The target is an FMN-binding flavin reductase domain protein from Beutenbergiaceae.

Target sequence: MRPAPEDGDAVPGSVDADAYRDAVARLAGGVAVVTARSGTGVDHAVVTTSVVSASLDPPLVLFVLHADSRVNDLVGVGRTWAVSVVTARAAPAVAWLSEPGRPGLGQLTGIAHHAGAASGAALLDAAAAWVECRTRWVRGAGDHDVVVGDVLAVHLGDGSDGALVHRLGRVLPAP

Starting binder sequence: MKFTEKEFYEKYRNIYVLLLEKGLGNAEDFLDAVADVFRRIRSEDGRRALERVLREIMASRFFR

Backbone model:
Amino acid sequence: MRPAPEDGDAVPGSVDADAYRDAVARLAGGVAVVTARSGTGVDHAVVTTSVVSASLDPPLVLFVLHADSRVNDLVGVGRTWAVSVVTARAAPAVAWLSEPGRPGLGQLTGIAHHAGAASGAALLDAAAAWVECRTRWVRGAGDHDVVVGDVLAVHLGDGSDGALVHRLGRVLPAP
Amino acid sequence: MKFTEKEFYEKYRNIYVLLLEKGLGNAEDFLDAVADVFRRIRSEDGRRALERVLREIMASRFFR
């Protein structure tokens, strides 16, 4: 007899995907926007809750990026990009930048931003902090890549405008 | 939250009119970019809005 899978046996890839998604949705995540500029000068942006401080010495940041993201080719080893730790004022921008039907050109049209001197990447004006980075390494993790960057520059803004948090499929303001 | 057809229309119109006015790309690049958006849209309101914007732009002097 083929071994019948016992209910308690854990098999990689056999977990109910909807249950996993529901579990992860309950983890509150701080919203950030990762930006990169293509070789032709086009700004690209992706909303993520996956930004983590990976190391203080040396200063390293990471995030995870879906393989289908338009930003995928722009964050390869040696490429520069930026993280905007957005405030609650960025909620409309975050909603649009999360829309699958947003154009690949002109993503930041109507979204106030300025260029980072270290990275060349767009820094969203509605942010409490900005981190400009260069990719140190990239490693696959299923349908995502883990991107680790060296921190090139750090900027602090006005922290009084609160933050955005993602939870249960919603983006909400937080102090 | 879900964008309405009116909200999609305003976004697409503002983005594409601005890009065409600034000369960012040629007609082929513009059409390729729009086709990419059509492949990605998950909203019927978004699809209708983009179709309307495309029709208006194709009828305008940007393409004449």
């Amino acid at each position: 007899m083929r071994p019948a899978p016992e209910d308690g046996d854990a098999v990689p890839g056999s977990v109910d995907a909807d249950a996993y998604r529901d579990a992860v949705a309950r983890l509150a995540g701080g919203v950030a926007v990762v930006t990169a500029r293509s070789g032709t000068g086009v700004d690209h942006a992706v909303v993520t809750t996956s930004v983590v401080s990976a190391s203080l010495d040396p200063p390293l940041v990471l995030f995870v990026l879906h393989a289908d993201s338009r930003v995928n080719d722009l964050v390869g080893v040696g490429r520069t990009w930026a993280v905007s730790v957005v405030t609650a004022r960025a909620a409309p921008a975050v909603a649009w930048l999360s829309e699958p039907g947003r154009p690949g050109l002109g993503q930041l049209t109507g979204i106030a931003h300025h260029a980072g001197a270290a990275s060349g990447a767009a820094l969203l004006d509605a942010a409490a902090a900005w981190v400009e980075c260069r990719t140190r390494w990239v490693r696959g993790a299923g349908d995502h890549d883990v991107v680790v960057g060296d921190v090139l520059a750090v900027h602090l803004g006005d922290g009084s405008d609160g933050a955005l948090v993602h939870r249960l499929g919603r983006v909400l303001p937080a102090p | 939250m879900k964008f309405t057809e009116k909200e999609f229309y305003e976004k697409y119109r503002n983005i594409y009119v601005l890009l065409l006015e600034k000369g960012l790309g040629n007609a082929e690049d513009f059409l390729d970019a729009v086709a990419d958006v059509f492949r990605r849209i998950r909203s019927e309101d978004g699809r209708r809005a983009l179709e309307r914007v495309l029709r208006e732009i194709m009828a305008s002097r940007f393409f004449r």

All structures and binding outcomes described here are computed predictions, not measurements.

## Design 1: K11M and N14D

Together, K11M and N14D are predicted to destabilize the complex greatly. In the starting binder's first helix, K11 lies against target W96, while N14 only grazes target T109. The edited binder has no reliable pose, so its contacts cannot be read. The pair removes a positive charge and adds a negative one, but neither edit can be singled out. The starting sequence remains the working design.

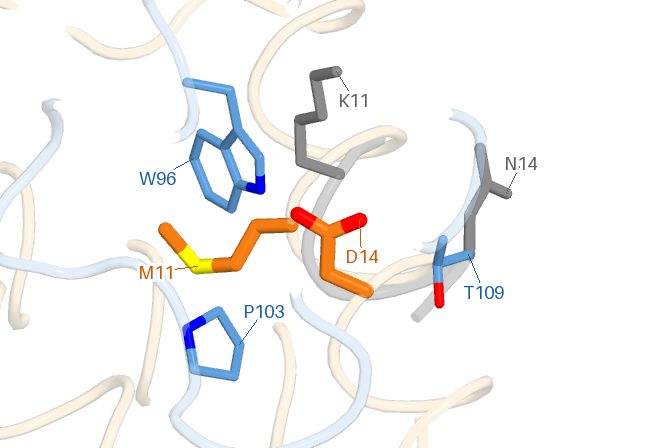
K11M and N14D are overlaid on the earlier pose near target W96, P103 and T109, with old side chains gray, new ones orange and target residues blue. In every panel, a dashed line is a polar contact in that particular model; the description keeps to bonds found in a majority of the models.

## Design 2: L18T

L18T is predicted to stabilize the complex. The leucine, in the binder's first helix, has no consistent contact with the target, whereas threonine just reaches target T109. A smaller, more polar side chain may suit this edge of the interface, though so light a contact explains little. L18T enters the working design.

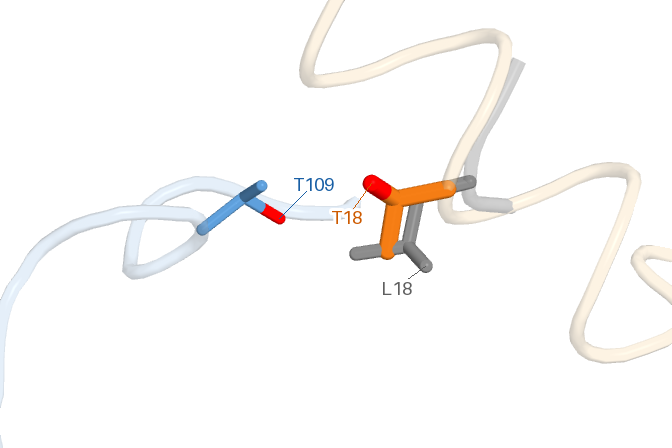
L18T is shown with target T109.

## Design 3: F3Y and R40L

The prediction for F3Y with R40L is a much less stable complex. Binder F3, in the opening loop, rests on target A95 and W96, and binder R40, in the second helix, lies against target R70. Leucine would remove that pairing of positive charges, yet the variant cannot be placed with confidence. The cost could come from the added hydroxyl, the arginine replacement or both, and neither edit is kept.

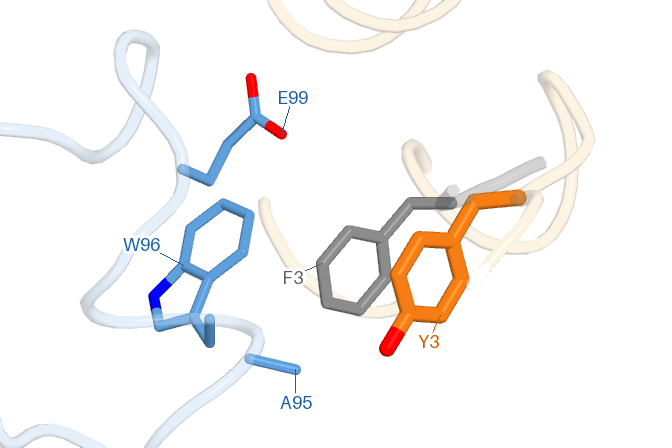
F3Y is overlaid on the earlier pose beside target A95, W96 and E99.

## Design 4: F3W

On its own, F3W is predicted to destabilize the complex severely. Phenylalanine fits against target A95 and W96, but with tryptophan the binder has no dependable position. Both residues are aromatic, which suggests that the size and shape of the ring matter here. The working design keeps F3.

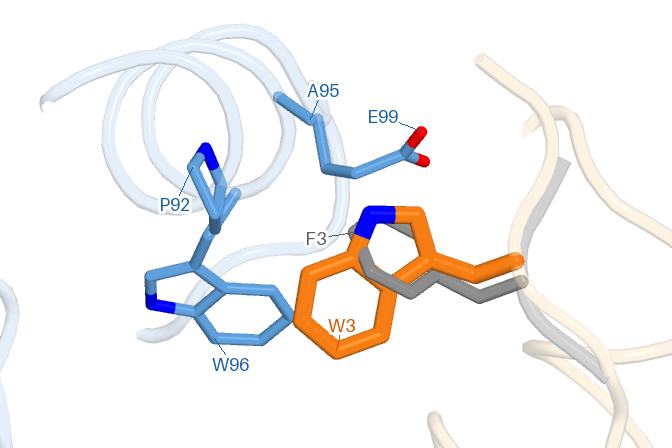
F3W is shown with target P92, A95, W96 and E99.

## Design 5: Y12H

Y12H brings a large predicted destabilization. From the binder's first helix, Y12 contacts target W96 and P103 and forms a hydrogen bond to the backbone of target G101. The histidine variant yields no trustworthy pose. Its shorter, more polar side chain probably cannot supply the same packing while also reaching the backbone. Y12 stays.

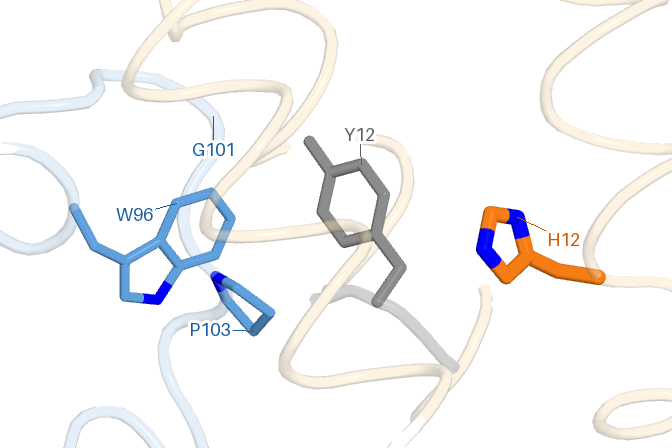
Y12H is overlaid on the earlier pose with target W96, G101 and P103.

## Design 6: R40I

R40I is predicted to destabilize the complex sharply. Binder R40 sits against target R70 despite their like charges, and replacing it with isoleucine leaves the binding arrangement uncertain. The arginine's reach and polar groups may be worth more than any repulsion costs, or a branched, hydrophobic residue may fit poorly here. The edit is dropped.

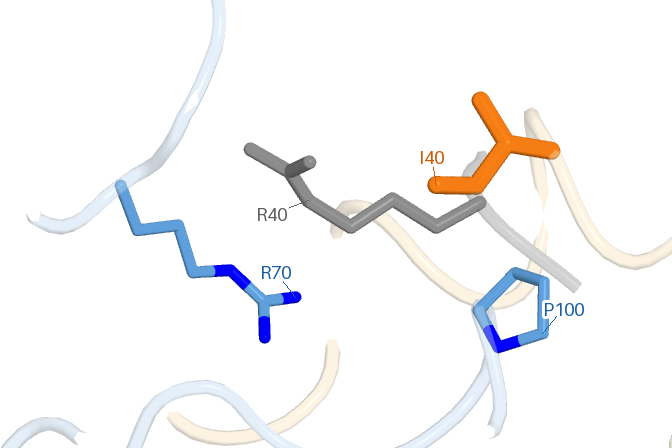
R40I is overlaid on the earlier pose near target R70 and P100.

## Design 7: L19Y and R40W

Combining L19Y with R40W strongly destabilizes the modelled complex. In the working design, L19 of the first helix nestles against target L105 and G106, and binder R40 meets target R70. With large aromatic residues at both positions, no convincing pose emerges. Crowding is plausible at either site, but the pair does not show which. Both edits are set aside.

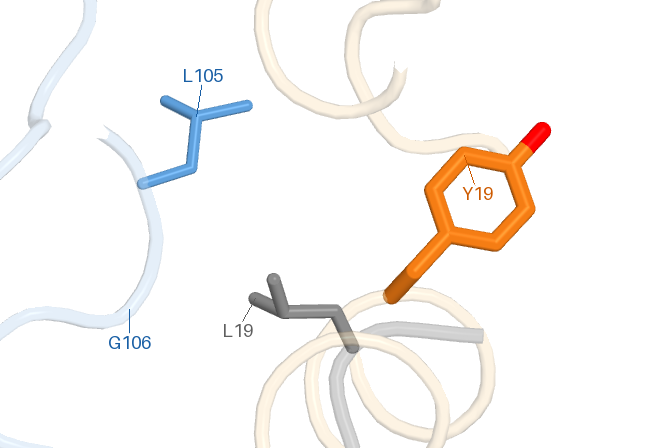
L19Y is overlaid on the earlier pose beside target L105 and G106.

## Design 8: A33Y and I41S

A33Y and I41S together are predicted to destabilize the complex by a wide margin. A33, in the binder's second helix, brushes target L105, while I41, in the loop after that helix, covers target G101. The variant's placement is too uncertain to assign contacts. Tyrosine may be too large for the alanine's space, and serine may give up useful nonpolar packing. The working design is unchanged.

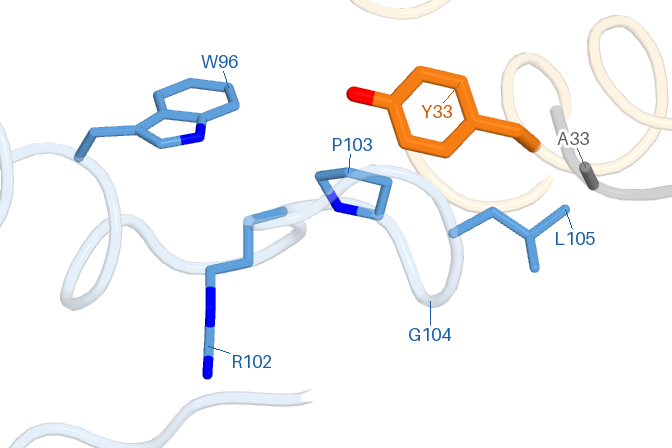
A33Y is shown with target W96 and R102 through L105.

## Design 9: N14F and A33D

N14F with A33D is predicted to stabilize the complex greatly. Binder N14 only skims target T109 and G110, whereas F14 settles against T109. At binder position 33, a faint contact with target L105 becomes packing along P103, G104 and L105, with hydrogen bonds to the backbone of G104 and L105.

An aspartate carboxylate is well suited to accept hydrogen bonds from exposed backbone NH groups in a loop, and a phenyl ring can cover a threonine's methyl group. Either could contribute, so the credit belongs to the pair. Both join L18T in the working design.

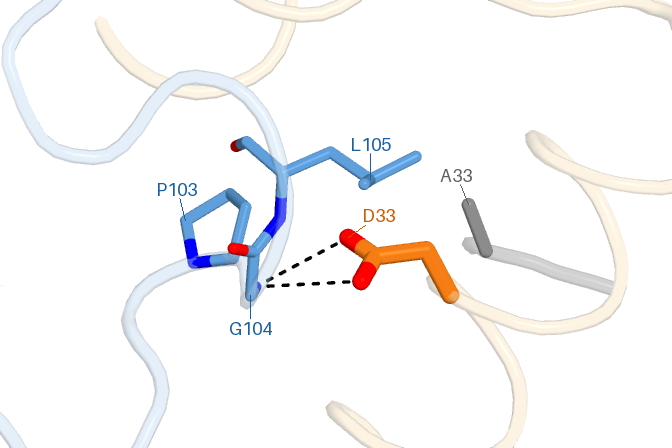
A33D is shown with target P103, G104 and L105.

## Design 10: F3W and I15L

A large destabilization is predicted for F3W with I15L. Binder W3 retains the phenylalanine's contacts with target A95 and W96. In the first helix, binder I15 touches target W96, P103, G106 and T109, but leucine keeps only P103. That lost packing may matter, although F3W alone is already very unfavorable in design 4 and could account for the result. Neither edit is carried forward.

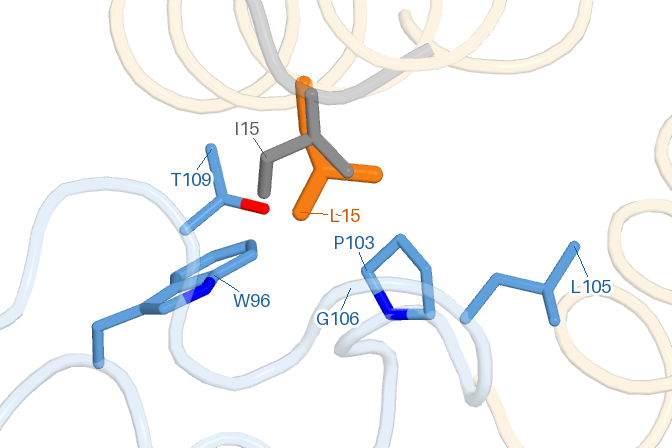
I15L is shown with target W96, P103, L105, G106 and T109.

## Design 11: F3L

F3L leaves the predicted complex far less stable. Leucine still meets target W96 but no longer reaches A95, and binder M1 also loses its contact with target A95. Since both the smaller leucine and the larger tryptophan fare poorly, this spot appears to favor a flat ring of phenylalanine's size. F3 is retained.

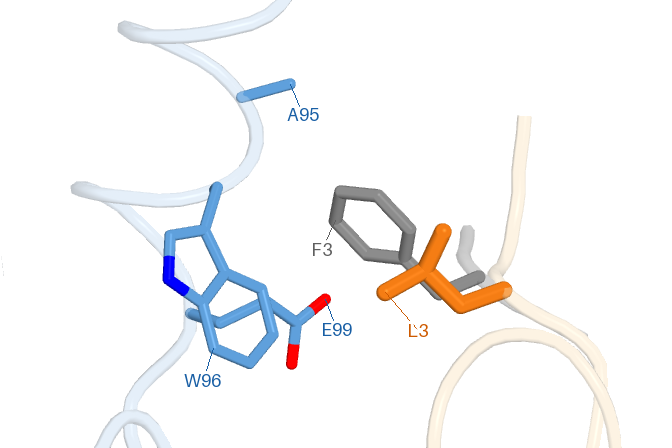
F3L is shown with target A95, W96 and E99.

## Design 12: R40P

R40P is expected to destabilize the complex heavily. The arginine lies alongside target R70, whereas the proline variant has no well-defined pose. Proline lacks a backbone NH and restricts backbone geometry, so it may distort the binder's second helix as well as removing the arginine's contact. The working design keeps R40.

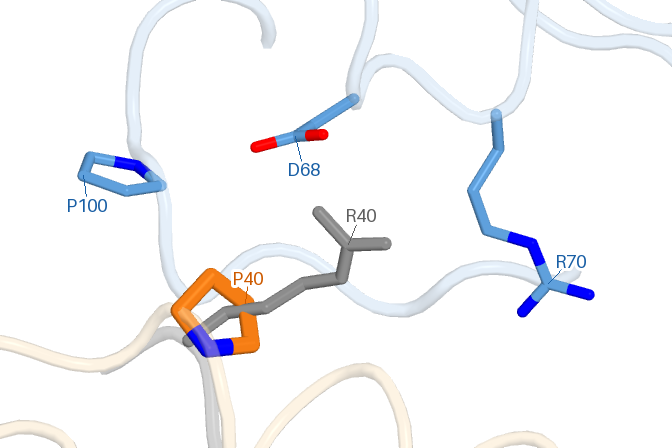
R40P is shown with target D68, R70 and P100.

## Design 13: G25I

G25I stabilizes the complex in the prediction. The glycine, in the loop between the binder's first and second helices, makes no lasting contact, while isoleucine lightly touches target L105. Elsewhere, binder M1 loses its packing against target A95, and binder D33 its packing against target P103. These contacts do not clearly explain the gain, though replacing glycine might make the loop less flexible. G25I is added to the working design.

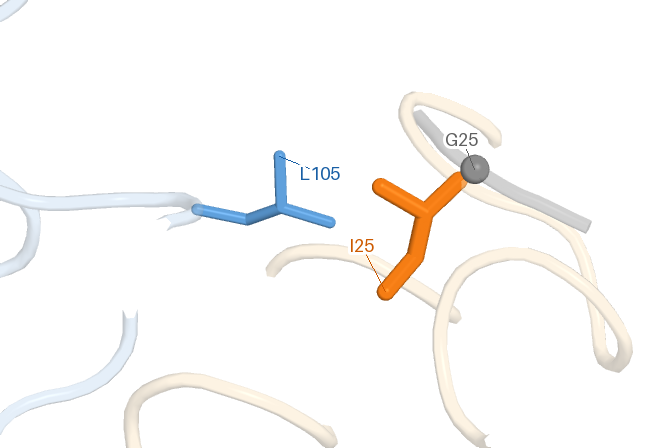
G25I is shown with target L105.

## Design 14: D33G

D33G is predicted to destabilize the complex. Binder D33 lies against target G104 and L105 and hydrogen bonds to their backbone, and glycine maintains none of this. The single edit supports a role for the aspartate itself, although glycine's low helix propensity may add to the cost. It does not reveal how much N14F contributes to design 9. D33 stays.

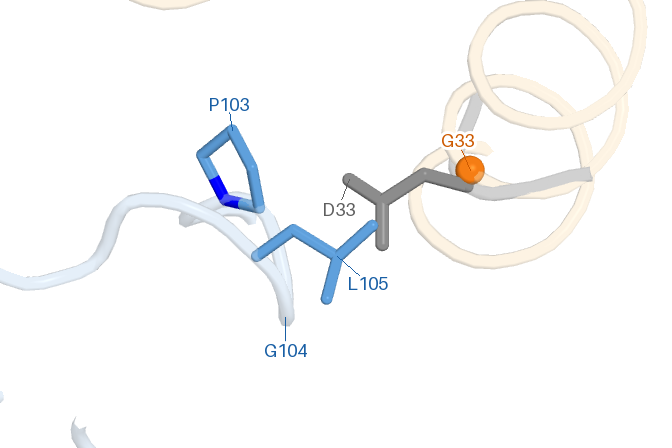
D33G is shown with target P103, G104 and L105.

## Design 15: R40G

With R40G, the computed complex is destabilized. In the current working design, R40 remains near target R70 and forms hydrogen bonds to the backbone of target P100 and R102. Glycine manages only a glancing contact with P100, and neighboring binder I41 comes away from target G101. Those hydrogen bonds offer a possible reason why arginine is preferred even beside a like charge. The edit is not kept.

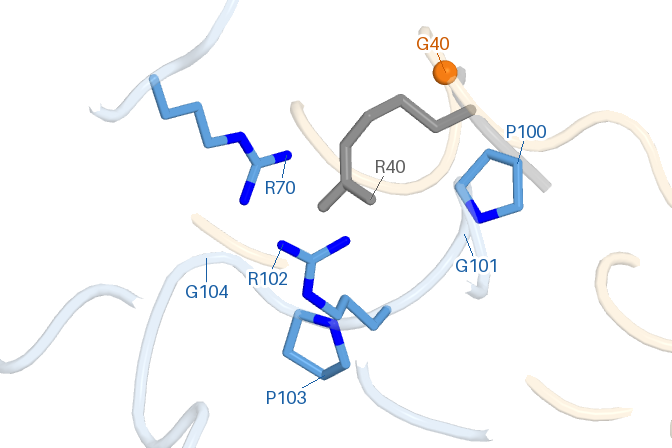
R40G is shown with target R70 and P100 through G104.

## Design 16: Y16V

Y16V is predicted to destabilize the complex greatly. Y16, in the binder's first helix, rests on target P103, a favorable pairing of an aromatic ring with proline, while valine has no stable contact. Binder Y12 also loses its packing against target W96 and its hydrogen bond to G101, and binder F14 loses target G110.

Binder D33 regains target P103 and binder R40 gains a hydrogen bond to the backbone of target D68, apparently without making up the difference. Y16 may therefore help seat the whole helix, and it remains in the working design.

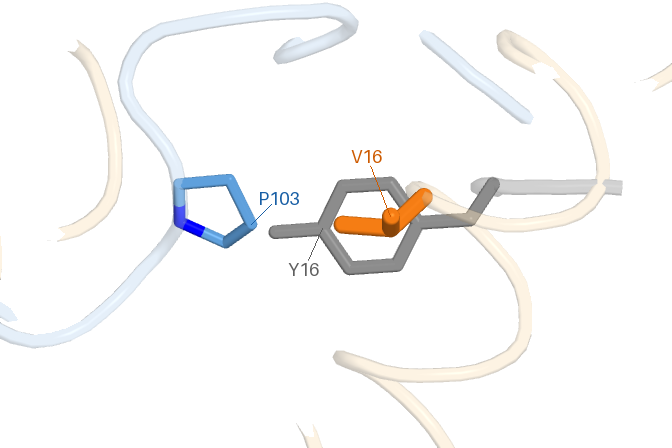
Y16V is shown with target P103.

## Design 17: I15S

I15S leaves the predicted stability essentially unchanged. Isoleucine spans target W96, P103, G106 and T109, whereas serine touches only G106 but adds a hydrogen bond to its backbone. Binder F3 gains contact with target E99, and binder Y12 trades packing against target W96 for G101. The new interactions may offset the lost nonpolar surface, and the hydrogen bond is one that the leucine side chain of design 10 cannot make. With no clear gain, the working design keeps I15.

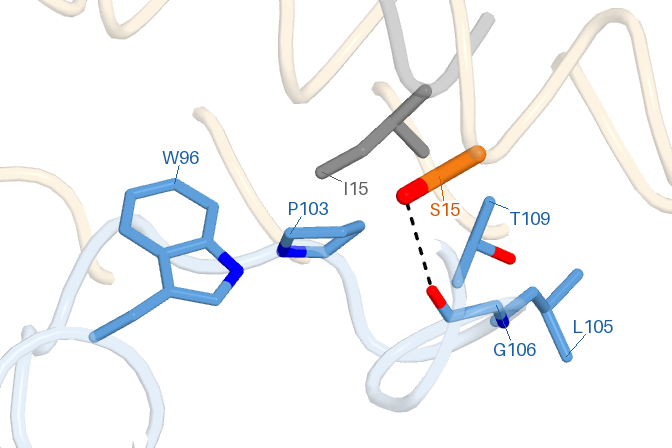
I15S is shown with target W96, P103, L105, G106 and T109.

## Design 18: F8Y and K11F

The pair F8Y and K11F is predicted to destabilize the complex. In the binder's first helix, Y8 preserves the contacts with target W96 and E99 and adds a hydrogen bond to E99, while F11 lies against W96 as the lysine does. Binder F3 gains target E99, and binder I41 loses target G101. The contacts give no clear explanation, and the cost cannot be assigned to either edit. Neither is adopted.

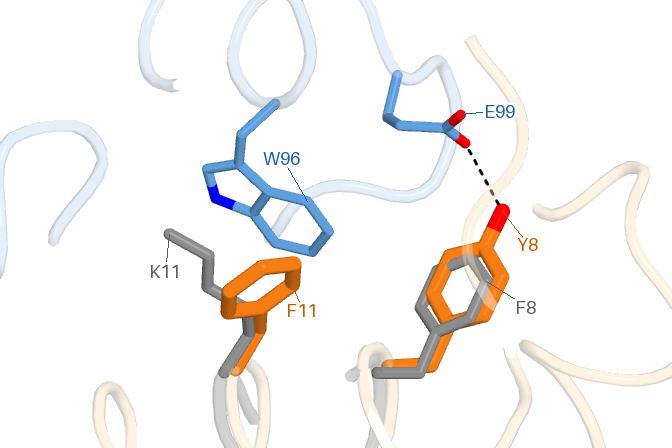
F8Y and K11F are shown with target W96 and E99.

## What the target favors

The best design overall is design 13, which carries N14F, L18T, G25I and A33D and is predicted to form a far more stable complex than the starting binder, with a confidently modelled interface.

Final binder sequence: MKFTEKEFYEKYRFIYVTLLEKGLINAEDFLDDVADVFRRIRSEDGRRALERVLREIMASRFFR

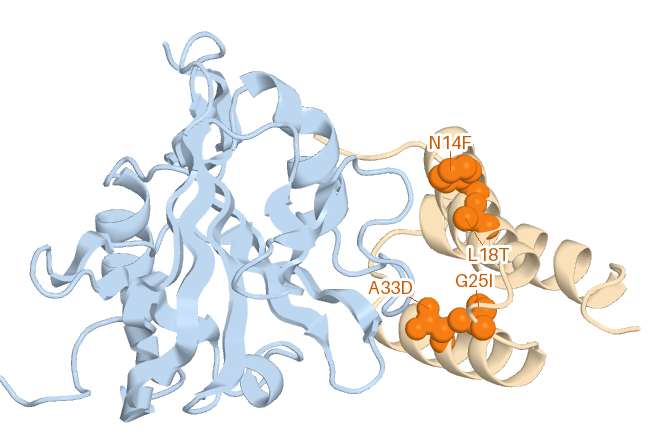
The final complex is shown with the target pale blue, the binder pale orange and the side chains that differ from the start as orange spheres.

The predictions favor a binder that covers target A95 and W96 and follows the loop from E99 to G110. Aromatic residues carry much of this interface: binder F3 against target A95 and W96, binder Y12 against target W96 and P103 with a hydrogen bond to G101, and binder Y16 against target P103. Binder F8, K11, F14, L19 and I41 add packing, though they are edited only in pairs. Binder V37 on target G101 and P103, and the salt bridge from binder D36 to target R70, are untested.

The target loop's backbone also favors polar partners, namely aspartate at binder position 33 for target G104 and L105, and arginine at binder position 40 for target P100 and R102. Binder position 15 does about equally well with isoleucine's packing or serine's hydrogen bond. At the margins, the predictions prefer threonine at binder position 18 and isoleucine at 25.

On the binder, the predictions argue against resizing F3, shortening Y12 or Y16, stripping the side chain from D33, and exchanging R40 for a hydrophobic residue, proline or glycine merely because it lies near another positive charge.